The target is a TF-B3 domain-containing protein from Saliceae.

Target sequence: MSVNMPKHLFEKKLSKTDIENRMSVPMKSLDAFRIPKGEHSKDFGVTDIHGKRWRFRYSTRKSDRHPKPVLSSGWIEFAKKRGLKVGDEVTFSVVGMKGAEDLELGIQARKKIKLFGEVFWSNPL

Starting antibody Fv, numbered sequentially along each chain: VH: QVQLVQSGAEVKKPGASVKVSCKAFGYTFTSYDIHWVRQAPGQGLEWVGWIYPGNGETKYAQKFQGRVTMTRDTSISTAYMELSRLRSDDTAVYYCARSPRGTDIFILVVWGQGTMVTVSS VL: DIQMTQSPSSVSASVGDRVTIACRASQDVSFLLNWYQQRPGKAPQLLIYAADMLYSGVPSRFSGSGSGTDFTLTINSLQPEDFATYYCQQSKNGRLTFGGGTKLEIK

Every structure and binding outcome here is computed rather than measured.

If heavy-chain Y32H and R101K are applied to the starting binder, predicted binding goes up. Heavy-chain H32 lies against target E101, as the tyrosine does, and adds a hydrogen bond to it. The old arginine sits close to target R34, another positive charge, whereas the lysine rests on target D102 and pairs its backbone with that of target E101. Lysine is also positive, so any relief probably comes from placement. Either substitution could be responsible, and both are carried forward.

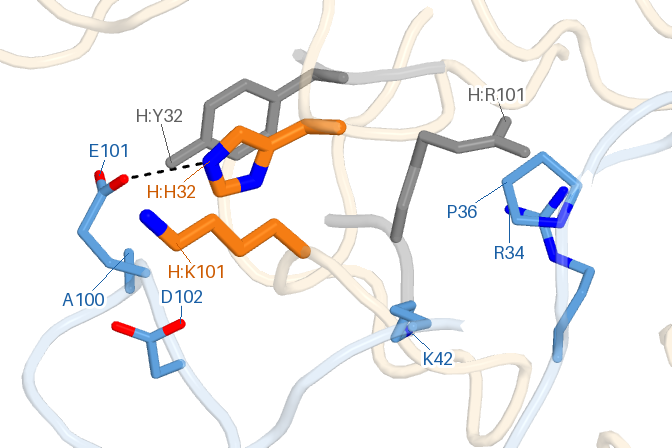
Heavy-chain R101K and Y32H near target R34, E101 and D102, with old side chains in gray, new ones in orange and target residues in blue. Throughout, dashed lines are the polar contacts of just the one model drawn; the text follows the consensus of the predictions, so the two can differ.

Against the target, the variant with heavy-chain R98W and light-chain A50D is predicted to perform far worse than the best design so far. No reliable pose emerges, so any explanation is tentative. Heavy-chain R98 forms a salt bridge with target E101 and a hydrogen bond to the backbone of target A100. Tryptophan cannot supply that charge and may be hard to accommodate. Light-chain A50 only grazes target K7, which says little about the aspartate.

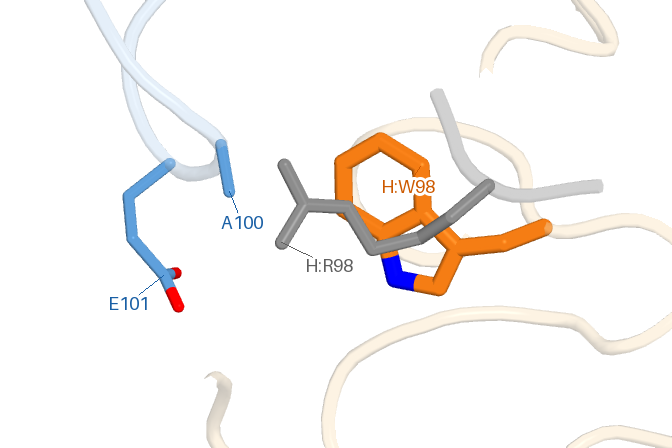
Heavy-chain R98W with target A100 and E101.

Put simply, heavy-chain V109W with light-chain M53K is expected to make the binder stick about as tightly as before. The tryptophan keeps the valine's contacts with target M97 and A100 and also reaches E101. The lysine trades packing against target K7, V94 and V95 for hydrogen bonds to the target backbone at M5 and V95. Heavy-chain H32 loses hold of target E101, so gains and losses may cancel. Neither substitution is kept.

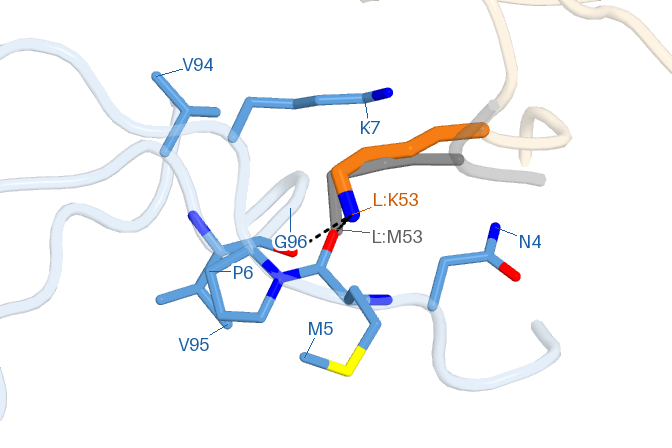
Light-chain M53K with target M5, K7, V94 and V95.

Under heavy-chain R98D and P100R, predicted affinity falls sharply. The aspartate makes no lasting contact and puts a negative charge where a positive one paired with target E101. The new arginine does reach that glutamate's backbone, but heavy-chain K101 loses its own backbone bond there. Moving an arginine along the loop does not appear to reproduce its role.

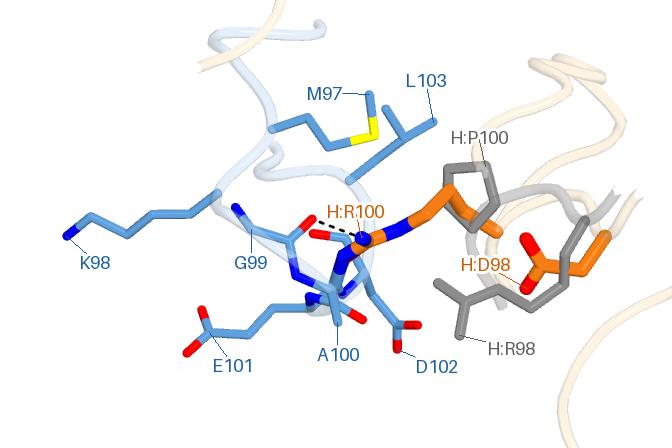
Heavy-chain P100R and R98D with target A100, E101 and D102.

If heavy-chain W50Q and P100T are applied, modelled binding goes down. The tryptophan only brushes target R34, and the glutamine finds no steady partner. The threonine retains the proline's contact with target M97 but not D102. Heavy-chain E57 also loses its salt bridge to target R34, suggesting that a substitution can cost contacts well beyond its own.

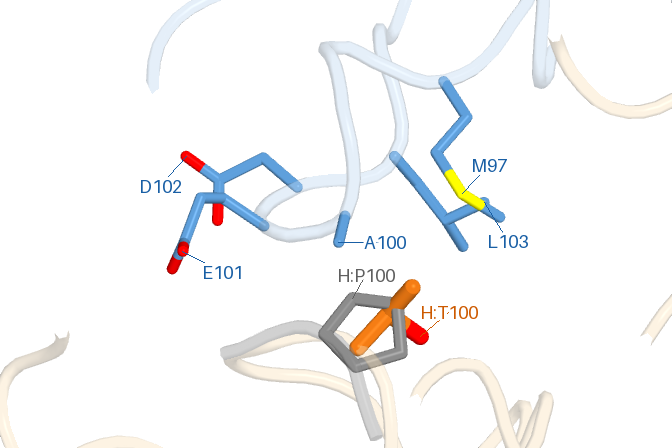
Heavy-chain P100T with target M97 and D102.

The heavy-chain Y52K and R98S variant performs far worse in the prediction than the best design so far. The tyrosine's ring lies against target P36, a favorable pairing that lysine imitates poorly, and serine cannot form the arginine's salt bridge with target E101. Losing both may explain the result, though there is no dependable pose to inspect.

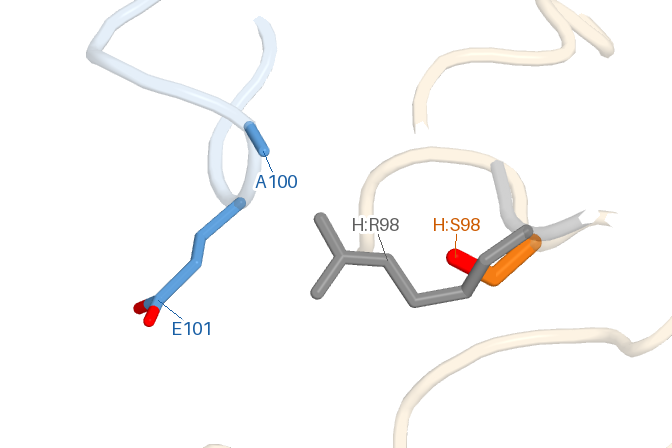
Heavy-chain R98S with target A100 and E101.

Put simply, heavy-chain P100S and D104P are predicted to make the binder stick much less tightly. The aspartate forms a salt bridge with target R34 and a backbone hydrogen bond with target D31. Proline has neither a charge nor a backbone NH, and merely rests against target D31 and A32. The serine hardly reaches the target. Relocating a proline may also reshape this loop, CDR-H3.

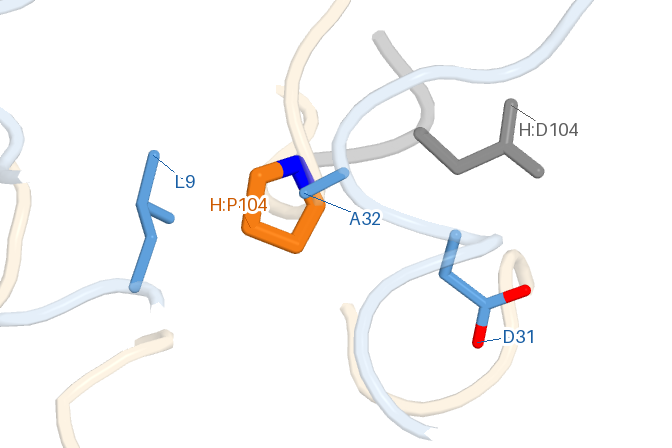
Heavy-chain D104P with target D31 and A32, the old binder laid onto the new pose.

Under heavy-chain R98L and G102Q, computed affinity holds about steady. The leucine only grazes target A100 and gives up the salt bridge to target E101, while the glutamine preserves the glycine's backbone hydrogen bond to target K42. Heavy-chain R98 is therefore replaceable in at least one setting, although this step cannot tell us whether leucine is tolerated or glutamine compensates. The pair is not kept.

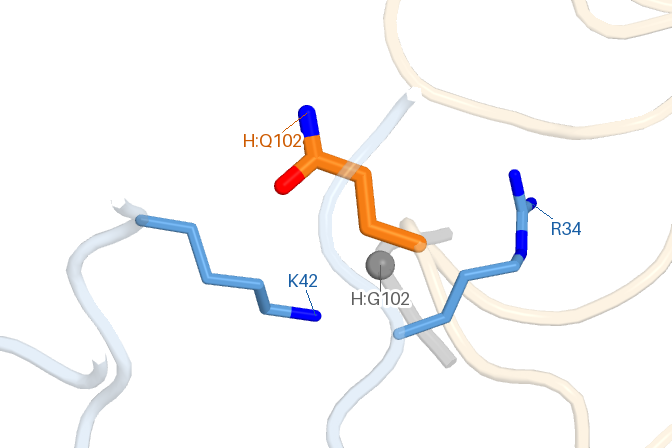
Heavy-chain G102Q with target R34 and K42.

If heavy-chain D104I and V109E are applied, predicted binding goes down. The binder adopts a different pose, with the isoleucine against a patch including target T47, I49 and V95, and the glutamate just touching target M5. A charged partner for target R34 has become nonpolar, and a nonpolar partner for target M97 and A100 has become charged. Either mismatch could unsettle the original pose.

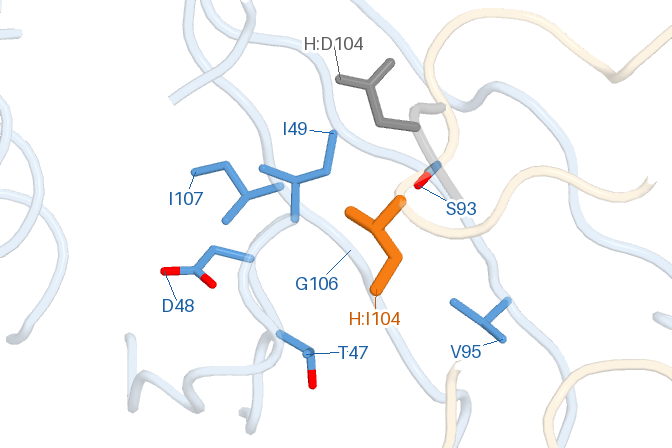
Heavy-chain D104I with target T47, I49 and V95, the old binder laid onto the new pose.

Against the target, the light-chain D52W and K92Y variant is expected to perform worse than the best design so far. The tryptophan lies against target K7 but cannot replace the aspartate's salt bridge to it. The tyrosine, like the lysine before it, makes only glancing contact around target D31. The lost charge pair is a plausible cause, though this step does not isolate it.

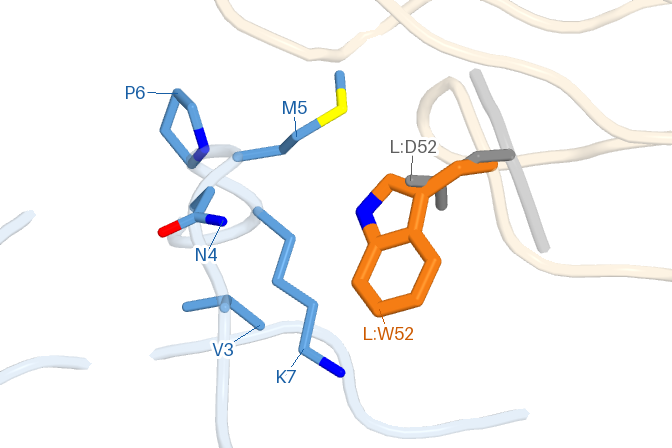
Light-chain D52W with target N4, M5 and K7.

Heavy-chain D33Q and R98L together make the modelled binder stick far less tightly. No trustworthy pose results. The same leucine is tolerated alongside heavy-chain G102Q, so suspicion falls on removing the salt bridge from heavy-chain D33 to target R34, either alone or combined with losing the one to target E101.

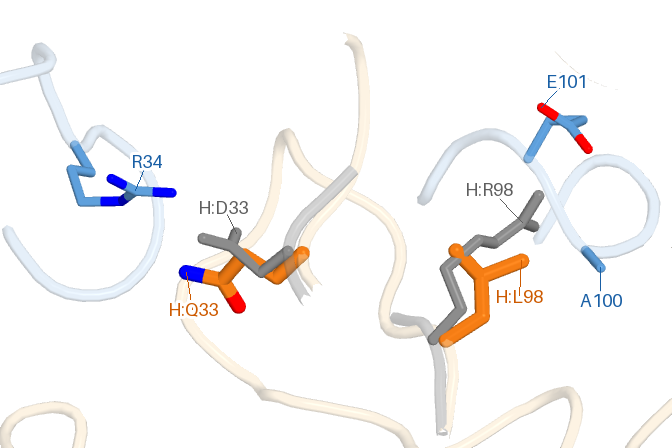
Heavy-chain R98L and D33Q with target R34, A100 and E101, the variant laid onto the earlier design's pose.

Under heavy-chain G102H and light-chain M53F, predicted affinity goes up. The histidine rests against target K42, replacing the glycine's backbone hydrogen bond. The phenylalanine keeps the methionine's contacts with target K7, V94 and V95 and extends to N4 and G96, so a broad ring seems to suit this partly nonpolar surface. Neighboring light-chain D52 also gains hydrogen bonds to target N4. The credit cannot be divided, and both substitutions are carried forward.

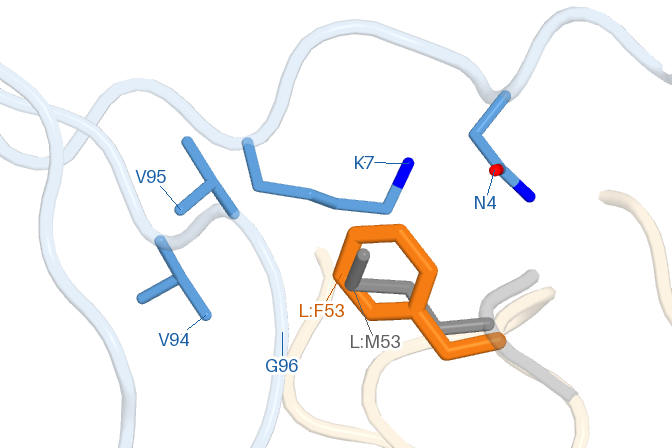
Light-chain M53F with target N4, K7, V94, V95 and G96.

If heavy-chain D33Y and R98Y are applied to this updated design, computed binding goes down. Both tyrosines pack and form hydrogen bonds, the first with target R34 and the second with the backbone of target A100. Yet the salt bridges of both original residues disappear, and light-chain D52 loses its bonds to target N4. The new neutral contacts apparently do not cover the loss.

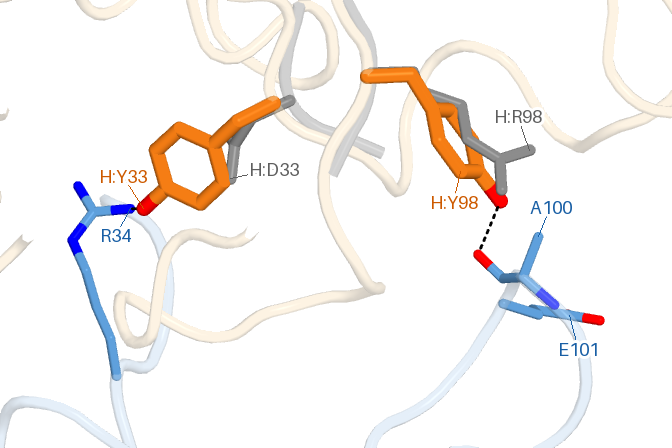
Heavy-chain R98Y and D33Y with target R34, A100 and E101.

The heavy-chain E57W and I105K variant is predicted to perform worse than the best design so far. The glutamate pairs with target R34 and bonds to the backbone of target K37, whereas the tryptophan only skims R34. The isoleucine nestles against target D31, A32 and L103, with a backbone bond to D31, but the lysine keeps only the L103 contact. Its charge probably fits poorly among these nonpolar side chains.

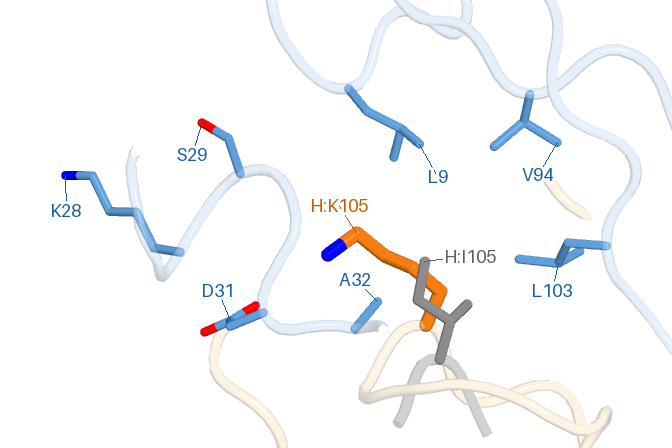
Heavy-chain I105K with target D31, A32 and L103.

Put simply, heavy-chain D33E and light-chain A51Y are expected to leave the binder sticking much as before. The glutamate preserves the salt bridge to target R34. The tyrosine reaches target N4, M5 and K7, where alanine scarcely makes contact, but heavy-chain T103 and I105 lose hydrogen bonds to the backbone of target D31. These changes may offset each other, and neither substitution is kept.

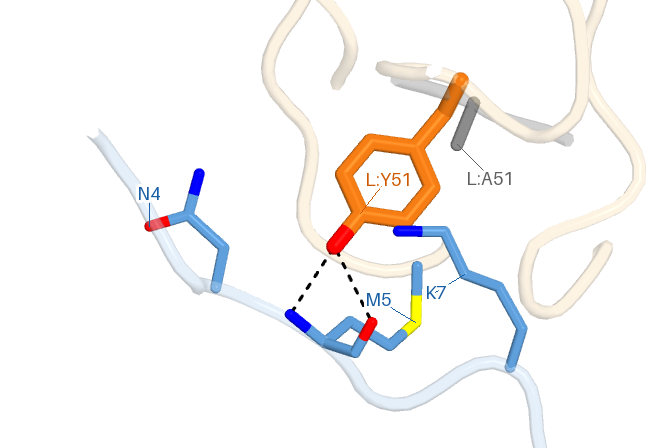
Light-chain A51Y with target N4, M5 and K7.

The best design overall carries heavy-chain Y32H, R101K and G102H with light-chain M53F. It is predicted to bind far better than the starting design, with moderate confidence in the modelled interface.

Final sequence: VH: QVQLVQSGAEVKKPGASVKVSCKAFGYTFTSHDIHWVRQAPGQGLEWVGWIYPGNGETKYAQKFQGRVTMTRDTSISTAYMELSRLRSDDTAVYYCARSPKHTDIFILVVWGQGTMVTVSS VL: DIQMTQSPSSVSASVGDRVTIACRASQDVSFLLNWYQQRPGKAPQLLIYAADFLYSGVPSRFSGSGSGTDFTLTINSLQPEDFATYYCQQSKNGRLTFGGGTKLEIK

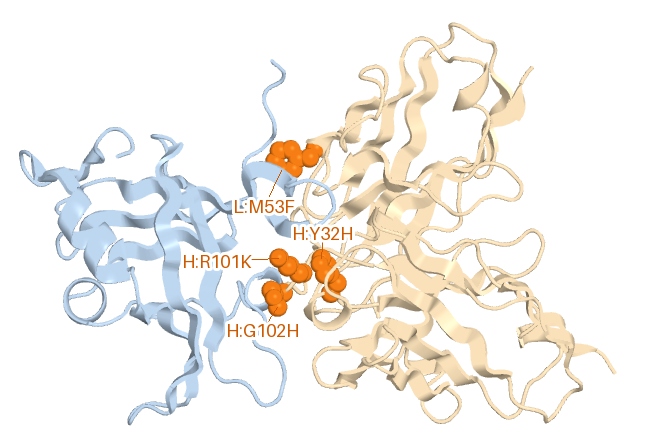
The final complex, with the target in pale blue, the binder in pale orange and side chains that differ from the start as orange spheres.

The predictions favor matched charges: acidic residues at heavy-chain 33, 57 and 104 around target R34, and an aspartate at light-chain 52 for target K7. Target E101 is well served by heavy-chain H32, R98 and the backbone of K101, although the arginine is not indispensable. For packing, they favor nonpolar side chains at heavy-chain 105 and 109, facing target L103 and M97, and the combination of light-chain F53 on target V94 to G96 with heavy-chain H102 on target K42.

Because substitutions come in pairs, each single-position preference remains an inference. With that caution, the predictions argue against neutralizing the acidic partners of target R34 or K7, replacing heavy-chain P100, putting charges at heavy-chain 105 or 109, or assuming that a larger side chain with extra contacts will raise predicted affinity.